Antibody variants against general stress protein CsbD

The target is general stress protein CsbD from Microvirga: MPQIQDDHIFAGRNMREVQAKWDRLSMSDLAQIKTKAALIARVQEQYGLDREVAAQDVEIWNSDRHF

The starting antibody Fv, numbered sequentially along each chain, is: VH: EVQLVESGGGLVQPGGSLRLSCAASGFTLSKSWMNWVRQAPGKGLEWVGEIENKYNGYTTHYAESVKGRFTISRDDSKNSLYLQMNSLKTEDTAVYYCARLLQSHYGSGLIRVGFDPWGQGTTVTVSS VL: DIVMTQTPLSLSVTPGQPASISCKSSQSLLNSYGLSLLNWVLQKPGQSPQRLIYEASKRYSGVPDRFSGSGSGTDFTLKISRVEAEDVGVYYCMQTLSLYTFGQGTKLEIK

Co-folded model of the target and the binder:
């Protein structure tokens, strides 16, 4: 089974690392994001992307990591 | 299921023309940058060209070996990509693949990640 | 143009043993964010190419962890810790910094 870290979406990465990748997400945004789906939605909104494109970006970045 | 299917390959004489098609399913083509890659018999992979999405103005790029002879186009309403090949030479003989570029945002930039998926390929033979 | 050079061009490996493939670029593949834009791609016999590694060392989803990539800038390595029969095929490195260039390919065989 893949490991799922529901309590700590950014476990293994700090929020500054995430913001370096998606610099349109504020630290306030990141503090409120609790799930992968919420991250995808926020990336979609802030970058003007369709959901499938935002989801792809998140999944590629997380491909050898765990949320 | 995300899938690409090429068609339109065949036998053509040097100097002739051929048009390849690539049908996309399982994703929205209009948001993707798309590529053609070829492989001559017994040889390695060679990039042929790229077309950007409509939000980037459908900008195209070509390998020097095909520039001026090949034209990439797309019809997003049909979820289809095309490669028009003119003035064909024997060295254009290859299996032609279409491939979707995976892109990622990093900082203020857009990163070319790699290709996924690849189609199954369609064979073009240029011979007298 | 960025030239990609692979060595060896062919290797034959006993099942269960490691394999190592080198890829060198004529120019640095580092972008302005410090990412090395280097892919590894596998083409199994009779199949289309398939993704393995991006950004020099990151596995795509579904790629077994026996595959690992390393290197930065101009020198890159793909390692398979224990080669299996399903790993047979031709391995290509590909740069994505300035459009695209593939290496010549390395054919992996089981002996």

All structures and binding effects described here are computed predictions, not measurements.

True or false: the variant with heavy L102T and S108K binds less tightly than the starting design, our first reference? True, it is predicted to bind less tightly. Both mutations lie in CDR-H3, but neither design can be placed reliably on the target, so contacts offer no explanation.

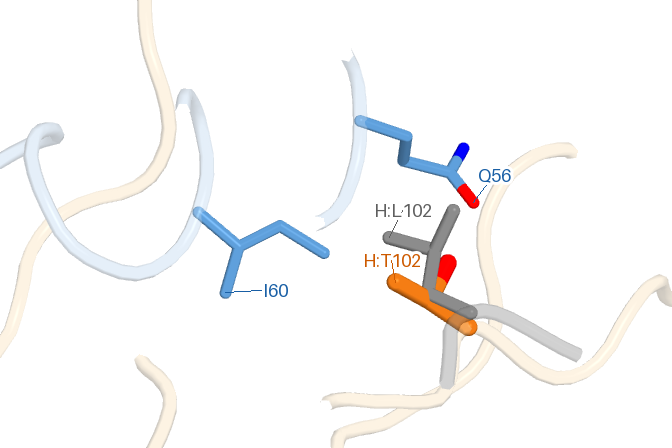
Heavy L102T is shown with target Q56 and I60, with the old side chain gray, the new one orange and target residues blue. These views use one predicted model apiece and draw its polar contacts as dashes; a bond that most other predictions lack is treated as absent in the text.

Before we order heavy G107F with light S61T, does the pair hurt binding? Yes, predicted binding suffers. With these CDR-H3 and CDR-L2 mutations the antibody still has no dependable pose, leaving the cause open.

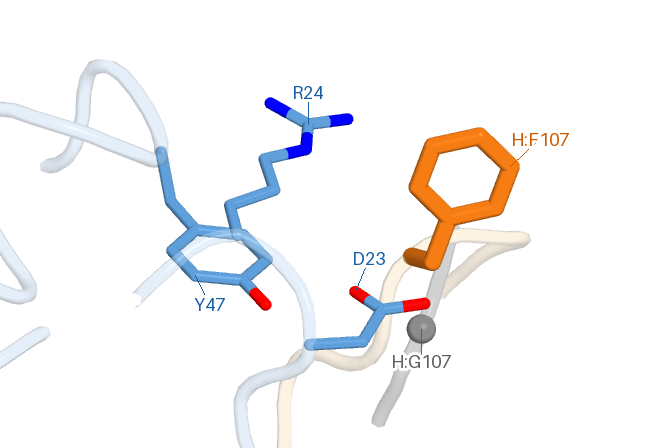
Heavy G107F is shown with target D23, R24 and Y47, with the old binder laid onto the new pose.

Does heavy Y55K compromise binding? No, it is a large predicted improvement, and this variant becomes the reference. The antibody now takes a defined pose, yet the new CDR-H2 lysine makes no consistent contact with the target, so no direct interaction explains the gain.

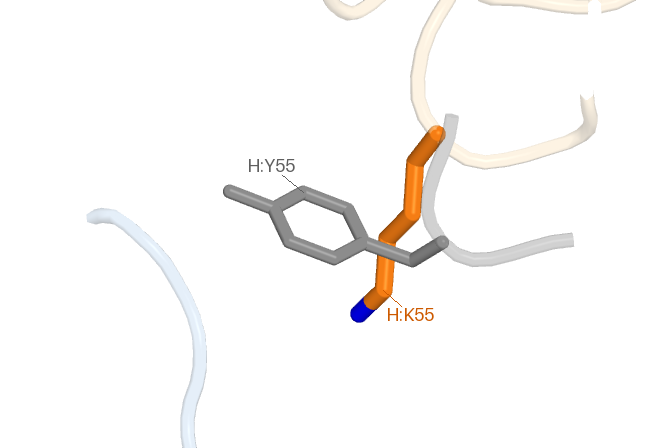
Heavy Y55K is shown with no target residue close enough to draw.

Would ordering heavy H105Y with light Y54S give us a better binder? No, a worse one is predicted. In CDR-H3, tyrosine keeps the histidine's backbone hydrogen bonds and its packing against target Y47 and L49, but loses the side-chain hydrogen bond and packing with target D57. In the light framework, Y54 rests against target I60 and bonds to its backbone, whereas serine hardly reaches it. The pose also shifts, and either mutation could be responsible.

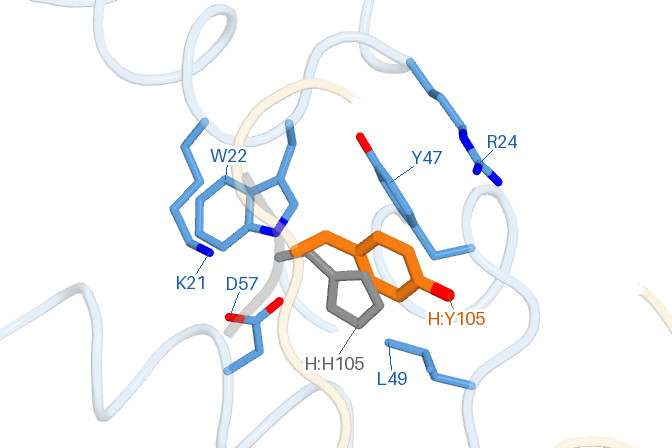
Heavy H105Y is shown with target K21, W22, R24, Y47, L49 and D57.

True or false: heavy L102S with Y106D weakens binding? True, predicted binding is far weaker. In the reference, these CDR-H3 residues cover two target patches, L102 lying against Q56 and I60, and Y106 against A20 and K21. The variant has no reliable pose, plausibly because small polar or charged groups cannot replace that packing.

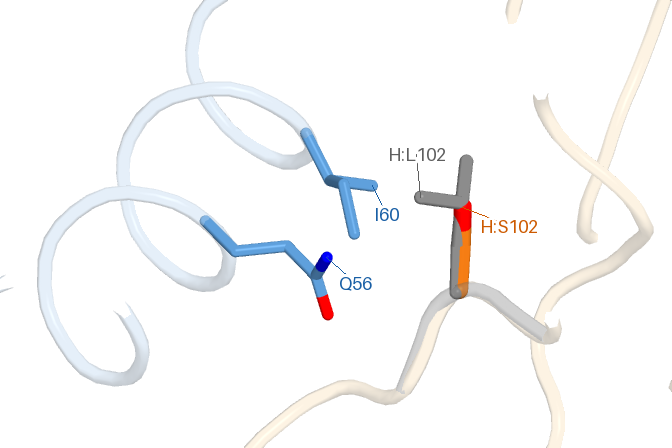
Heavy L102S is shown with target Q56 and I60, with the variant laid onto the earlier design's pose.

Before light Y54N and R59K go on the order sheet, do they hurt binding? Yes, modelled binding suffers. Like serine, asparagine gives up the tyrosine's packing and hydrogen bond at target I60. In CDR-L2, lysine gains a backbone hydrogen bond to target S63, which arginine only brushed. The lost tyrosine seems the likelier cause, though no variant isolates it.

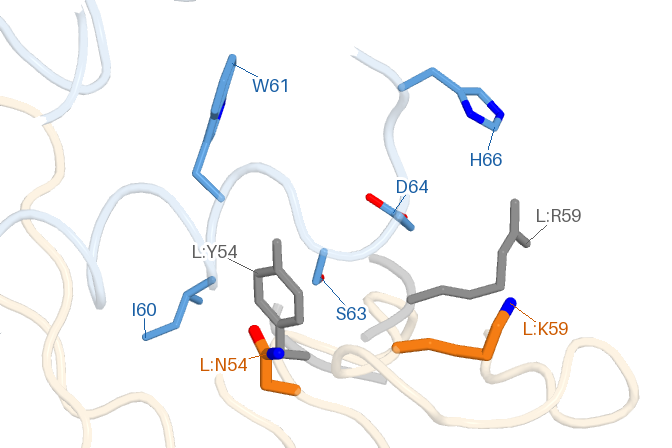
Light R59K and Y54N are shown with target I60, W61, S63, D64 and H66.

Do heavy S104T and H105F compromise binding? Yes, severely in the prediction. Heavy S104 only grazes target K21 and D57 in the reference, while H105 hydrogen-bonds to both. Phenylalanine lacks histidine's polar ring atoms and threonine adds a branch next door, but the variant's pose is too uncertain to show which matters.

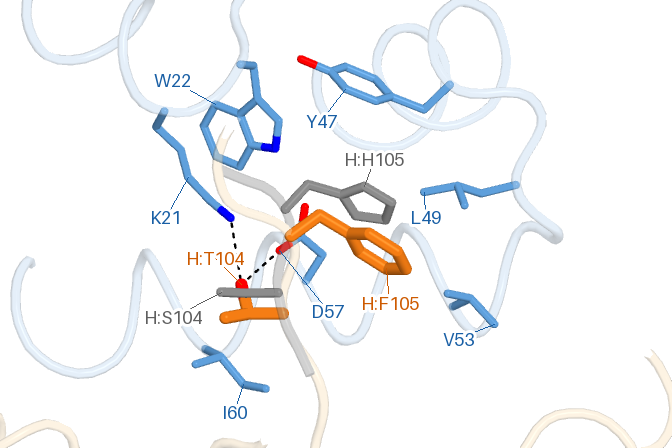
Heavy H105F and S104T are shown with target residues including K21, Y47, L49 and D57.

Would ordering heavy S32Y with light K58R give us a better binder? Yes, a better one is predicted, and both mutations join the reference. In CDR-H1, serine had no lasting contact, whereas tyrosine hydrogen-bonds to target E52 and lies against E52 and Q56. In CDR-L2, lysine scarcely met target D64, whereas arginine forms salt bridges with E17 and D64, despite the target's positive R65 nearby. Both side chains appear to reach acidic partners better, so the credit cannot be divided.

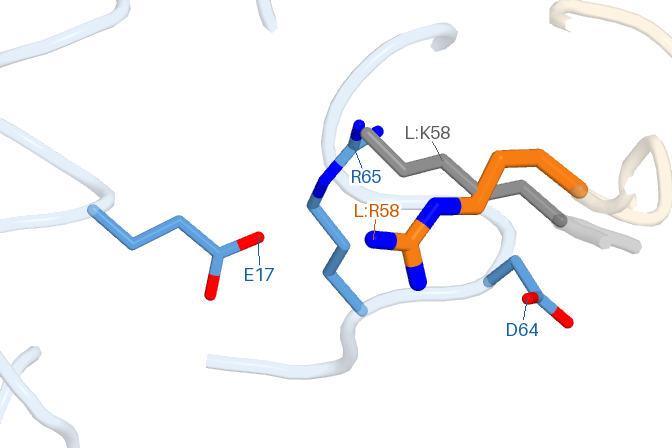
Light K58R is shown with target E17, D64 and R65.

True or false: the light E55R variant binds less tightly than the reference? True, its computed binding is weaker. This CDR-L2 glutamate forms a salt bridge with target R65, while arginine merely skims target D64. Reversing the charge removes that pairing, which probably accounts for the loss.

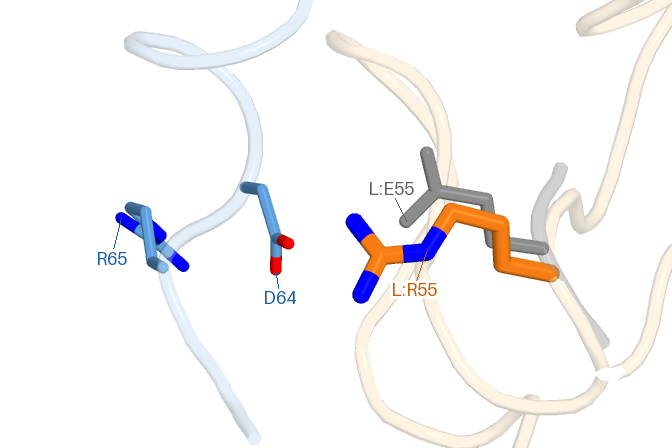
Light E55R is shown with target D64 and R65.

Before we order heavy L102Y, does it hurt binding? Yes, predicted binding suffers greatly. Tyrosine meets target Q56 and I60 as leucine does, but hydrogen bonds elsewhere rearrange, with heavy K55, Y106 and G107 losing theirs to target G48, W61 and R24, respectively. The bulkier ring may disturb the loop's fit, although the contacts do not fully explain so large a drop.

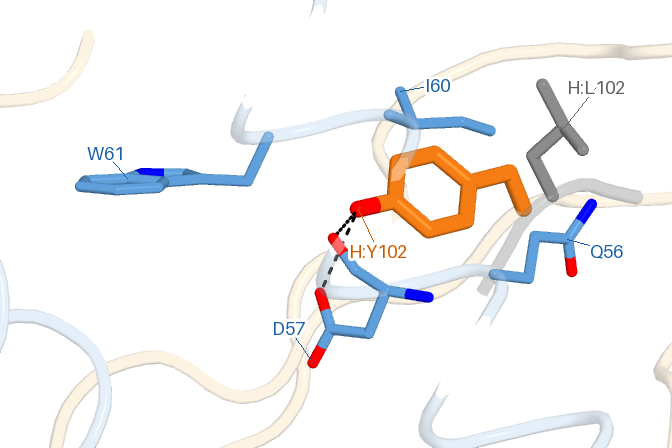
Heavy L102Y is shown with target Q56, D57, I60 and W61.

Does heavy L102S alone compromise binding? Yes, it is predicted to. Serine retains little of leucine's contact with target Q56 and I60, and light R58 loses its salt bridge to target E17. Taken with the tyrosine result, this suggests a site suited to a medium-sized nonpolar side chain.

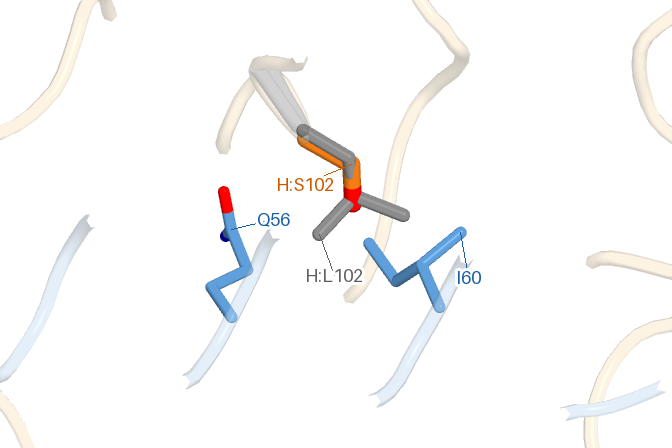
Heavy L102S is shown with target Q56 and I60.

Would ordering heavy G109S with light L99G give us a better binder? Yes, predicted binding improves, and the reference takes on both mutations. Neither position, in CDR-H3 and CDR-L3 respectively, steadily touches the target before or after. Elsewhere, heavy H105 regains its side-chain hydrogen bond to target D57, and heavy K31 and Y106 settle against target V53 and A20, while some other hydrogen bonds disappear. The benefit is presumably indirect and cannot be assigned to either mutation.

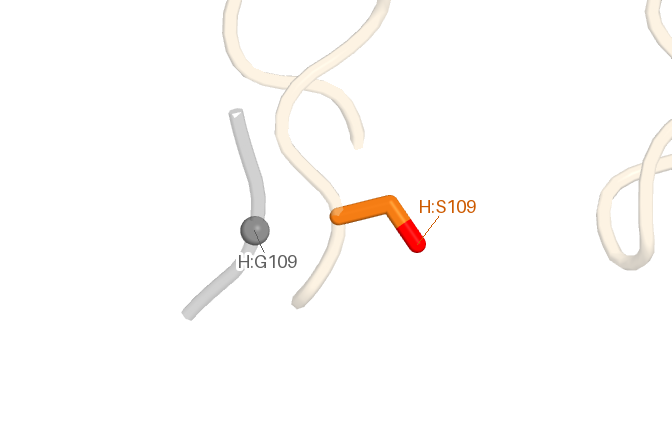
Heavy G109S is shown with no target residue near enough to draw.

True or false: heavy L29F with light R58H weakens binding? True, weaker binding is expected. Heavy position 29, in CDR-H1, has no stable target contact with either side chain. At light 58, histidine hydrogen-bonds to target D64 and R65 but gives up the salt bridges to E17 and D64. A shorter, mostly neutral residue may suit those acids less well, though heavy L29F could also contribute.

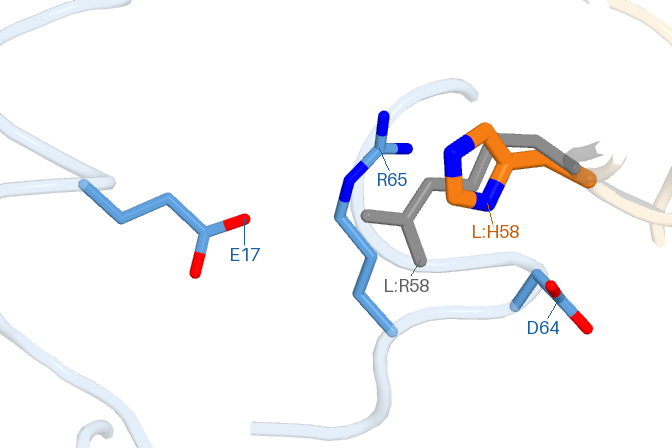
Light R58H is shown with target E17, D64 and R65.

Before heavy Y106A goes on the order sheet, does it hurt binding? Yes, computed binding suffers. The tyrosine lies against target A20 and K21, which alanine's methyl group hardly reaches. The ring's broad packing surface is probably what is missed.

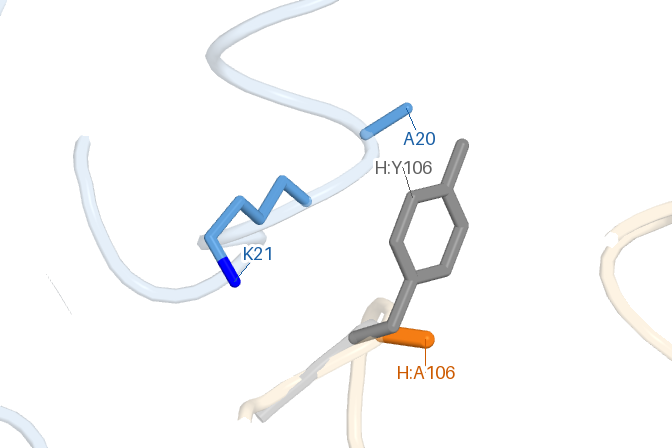
Heavy Y106A is shown with target A20 and K21.

Does heavy F27R compromise binding? Yes, it lowers predicted affinity. Both residues at this CDR-H1 position only graze target E52, but neighbouring heavy T28 loses its backbone and side-chain hydrogen bonds to that glutamate. Phenylalanine may therefore help by holding the loop in shape.

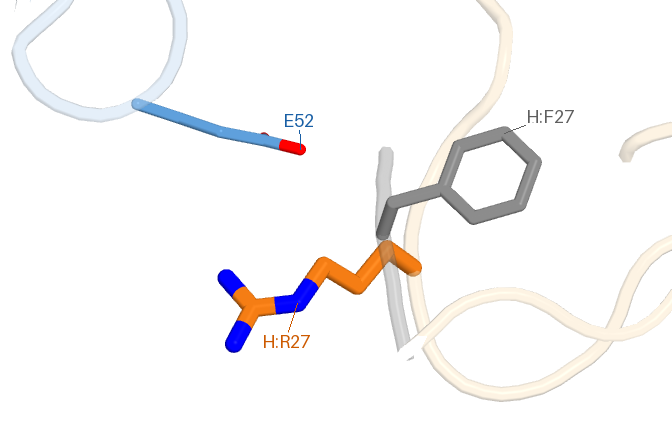
Heavy F27R is shown with target E52.

Would ordering heavy Y106N with light Y60H give us a better binder? No, a far worse one is predicted. Asparagine trades the ring's packing against target A20 and K21 for a hydrogen bond to K21, and nearby heavy H105 and G107 lose hydrogen bonds to target D57 and A20. Light position 60, in CDR-L2, only brushes target S63 either way. The result fits a need for the ring at heavy 106, without clearing the light mutation.

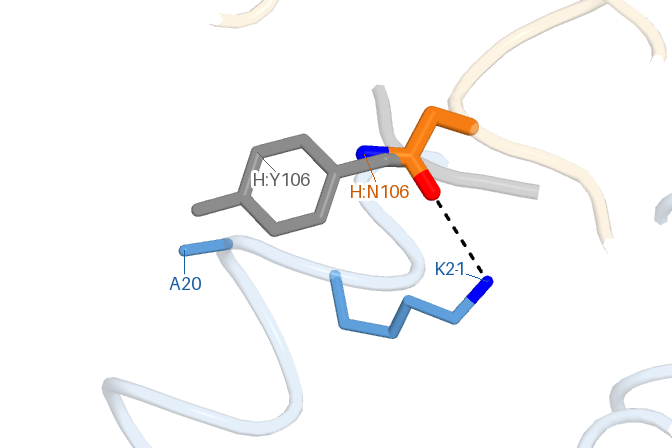
Heavy Y106N is shown with target A20 and K21.

True or false: the variant with heavy L102Q and S104N binds less tightly than the reference? True, according to the prediction. Glutamine stays against target I60 but replaces leucine's packing at Q56 with a hydrogen bond. Heavy S104 by now hydrogen-bonds to target K21 and D57, whereas asparagine simply rests against D57. Either exchange could explain the loss.

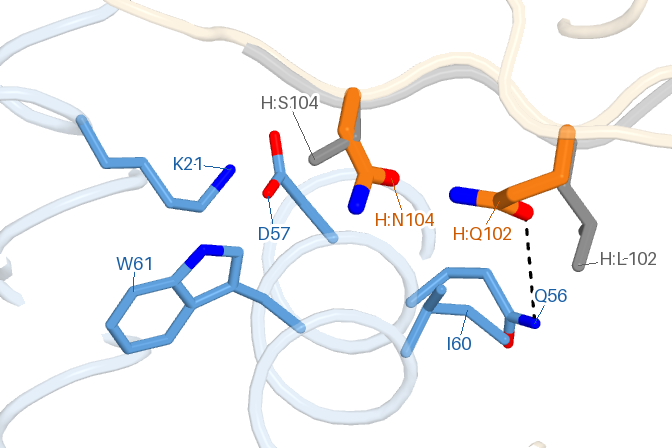
Heavy S104N and L102Q are shown with target K21, Q56, D57, I60 and W61.

The best design overall carries heavy S32Y, Y55K and G109S with light K58R and L99G: VH: EVQLVESGGGLVQPGGSLRLSCAASGFTLSKYWMNWVRQAPGKGLEWVGEIENKKNGYTTHYAESVKGRFTISRDDSKNSLYLQMNSLKTEDTAVYYCARLLQSHYGSSLIRVGFDPWGQGTTVTVSS VL: DIVMTQTPLSLSVTPGQPASISCKSSQSLLNSYGLSLLNWVLQKPGQSPQRLIYEASRRYSGVPDRFSGSGSGTDFTLKISRVEAEDVGVYYCMQTLSGYTFGQGTKLEIK

It is predicted to bind far better than the start, with moderate confidence in the modelled interface.

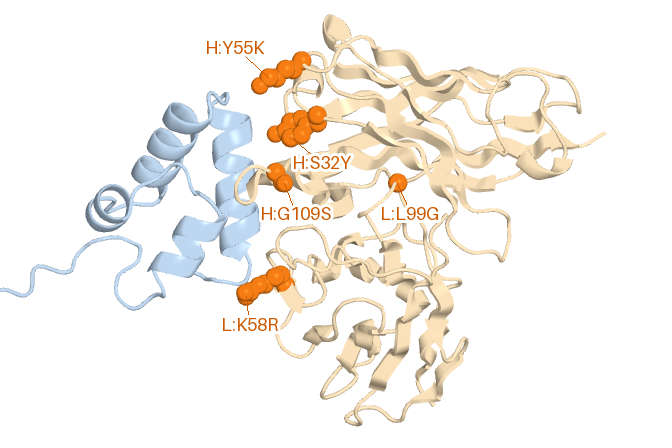
The whole final complex is shown with the target pale blue, the binder pale orange and side chains that differ from the start as orange spheres.

For this target, the predictions favor a CDR-H3 that combines close packing with well-placed hydrogen bonds. That means leucine at heavy 102 against target Q56 and I60, serine and histidine at heavy 104 and 105 bonding to target K21 and D57, and tyrosine at heavy 106 against target A20 and K21.

Around that loop, they favor partners for the target's acids: heavy T28 and Y32 for E52, heavy K31 for D50, light R58 for E17 and D64, and light R59 for D64. Light Y54 adds an aromatic ring against target I60. Heavy K55, and heavy S109 together with light G99, are favored despite lacking steady target contacts in the final design.

The predictions argue against shrinking or enlarging heavy L102, removing the ring at heavy 106, and, less certainly, replacing heavy H105 or light Y54. They also discourage adding positive charge indiscriminately: arginine appears to suit light 58, where it reaches acidic partners, but lowers predicted binding at light 55 and heavy 27.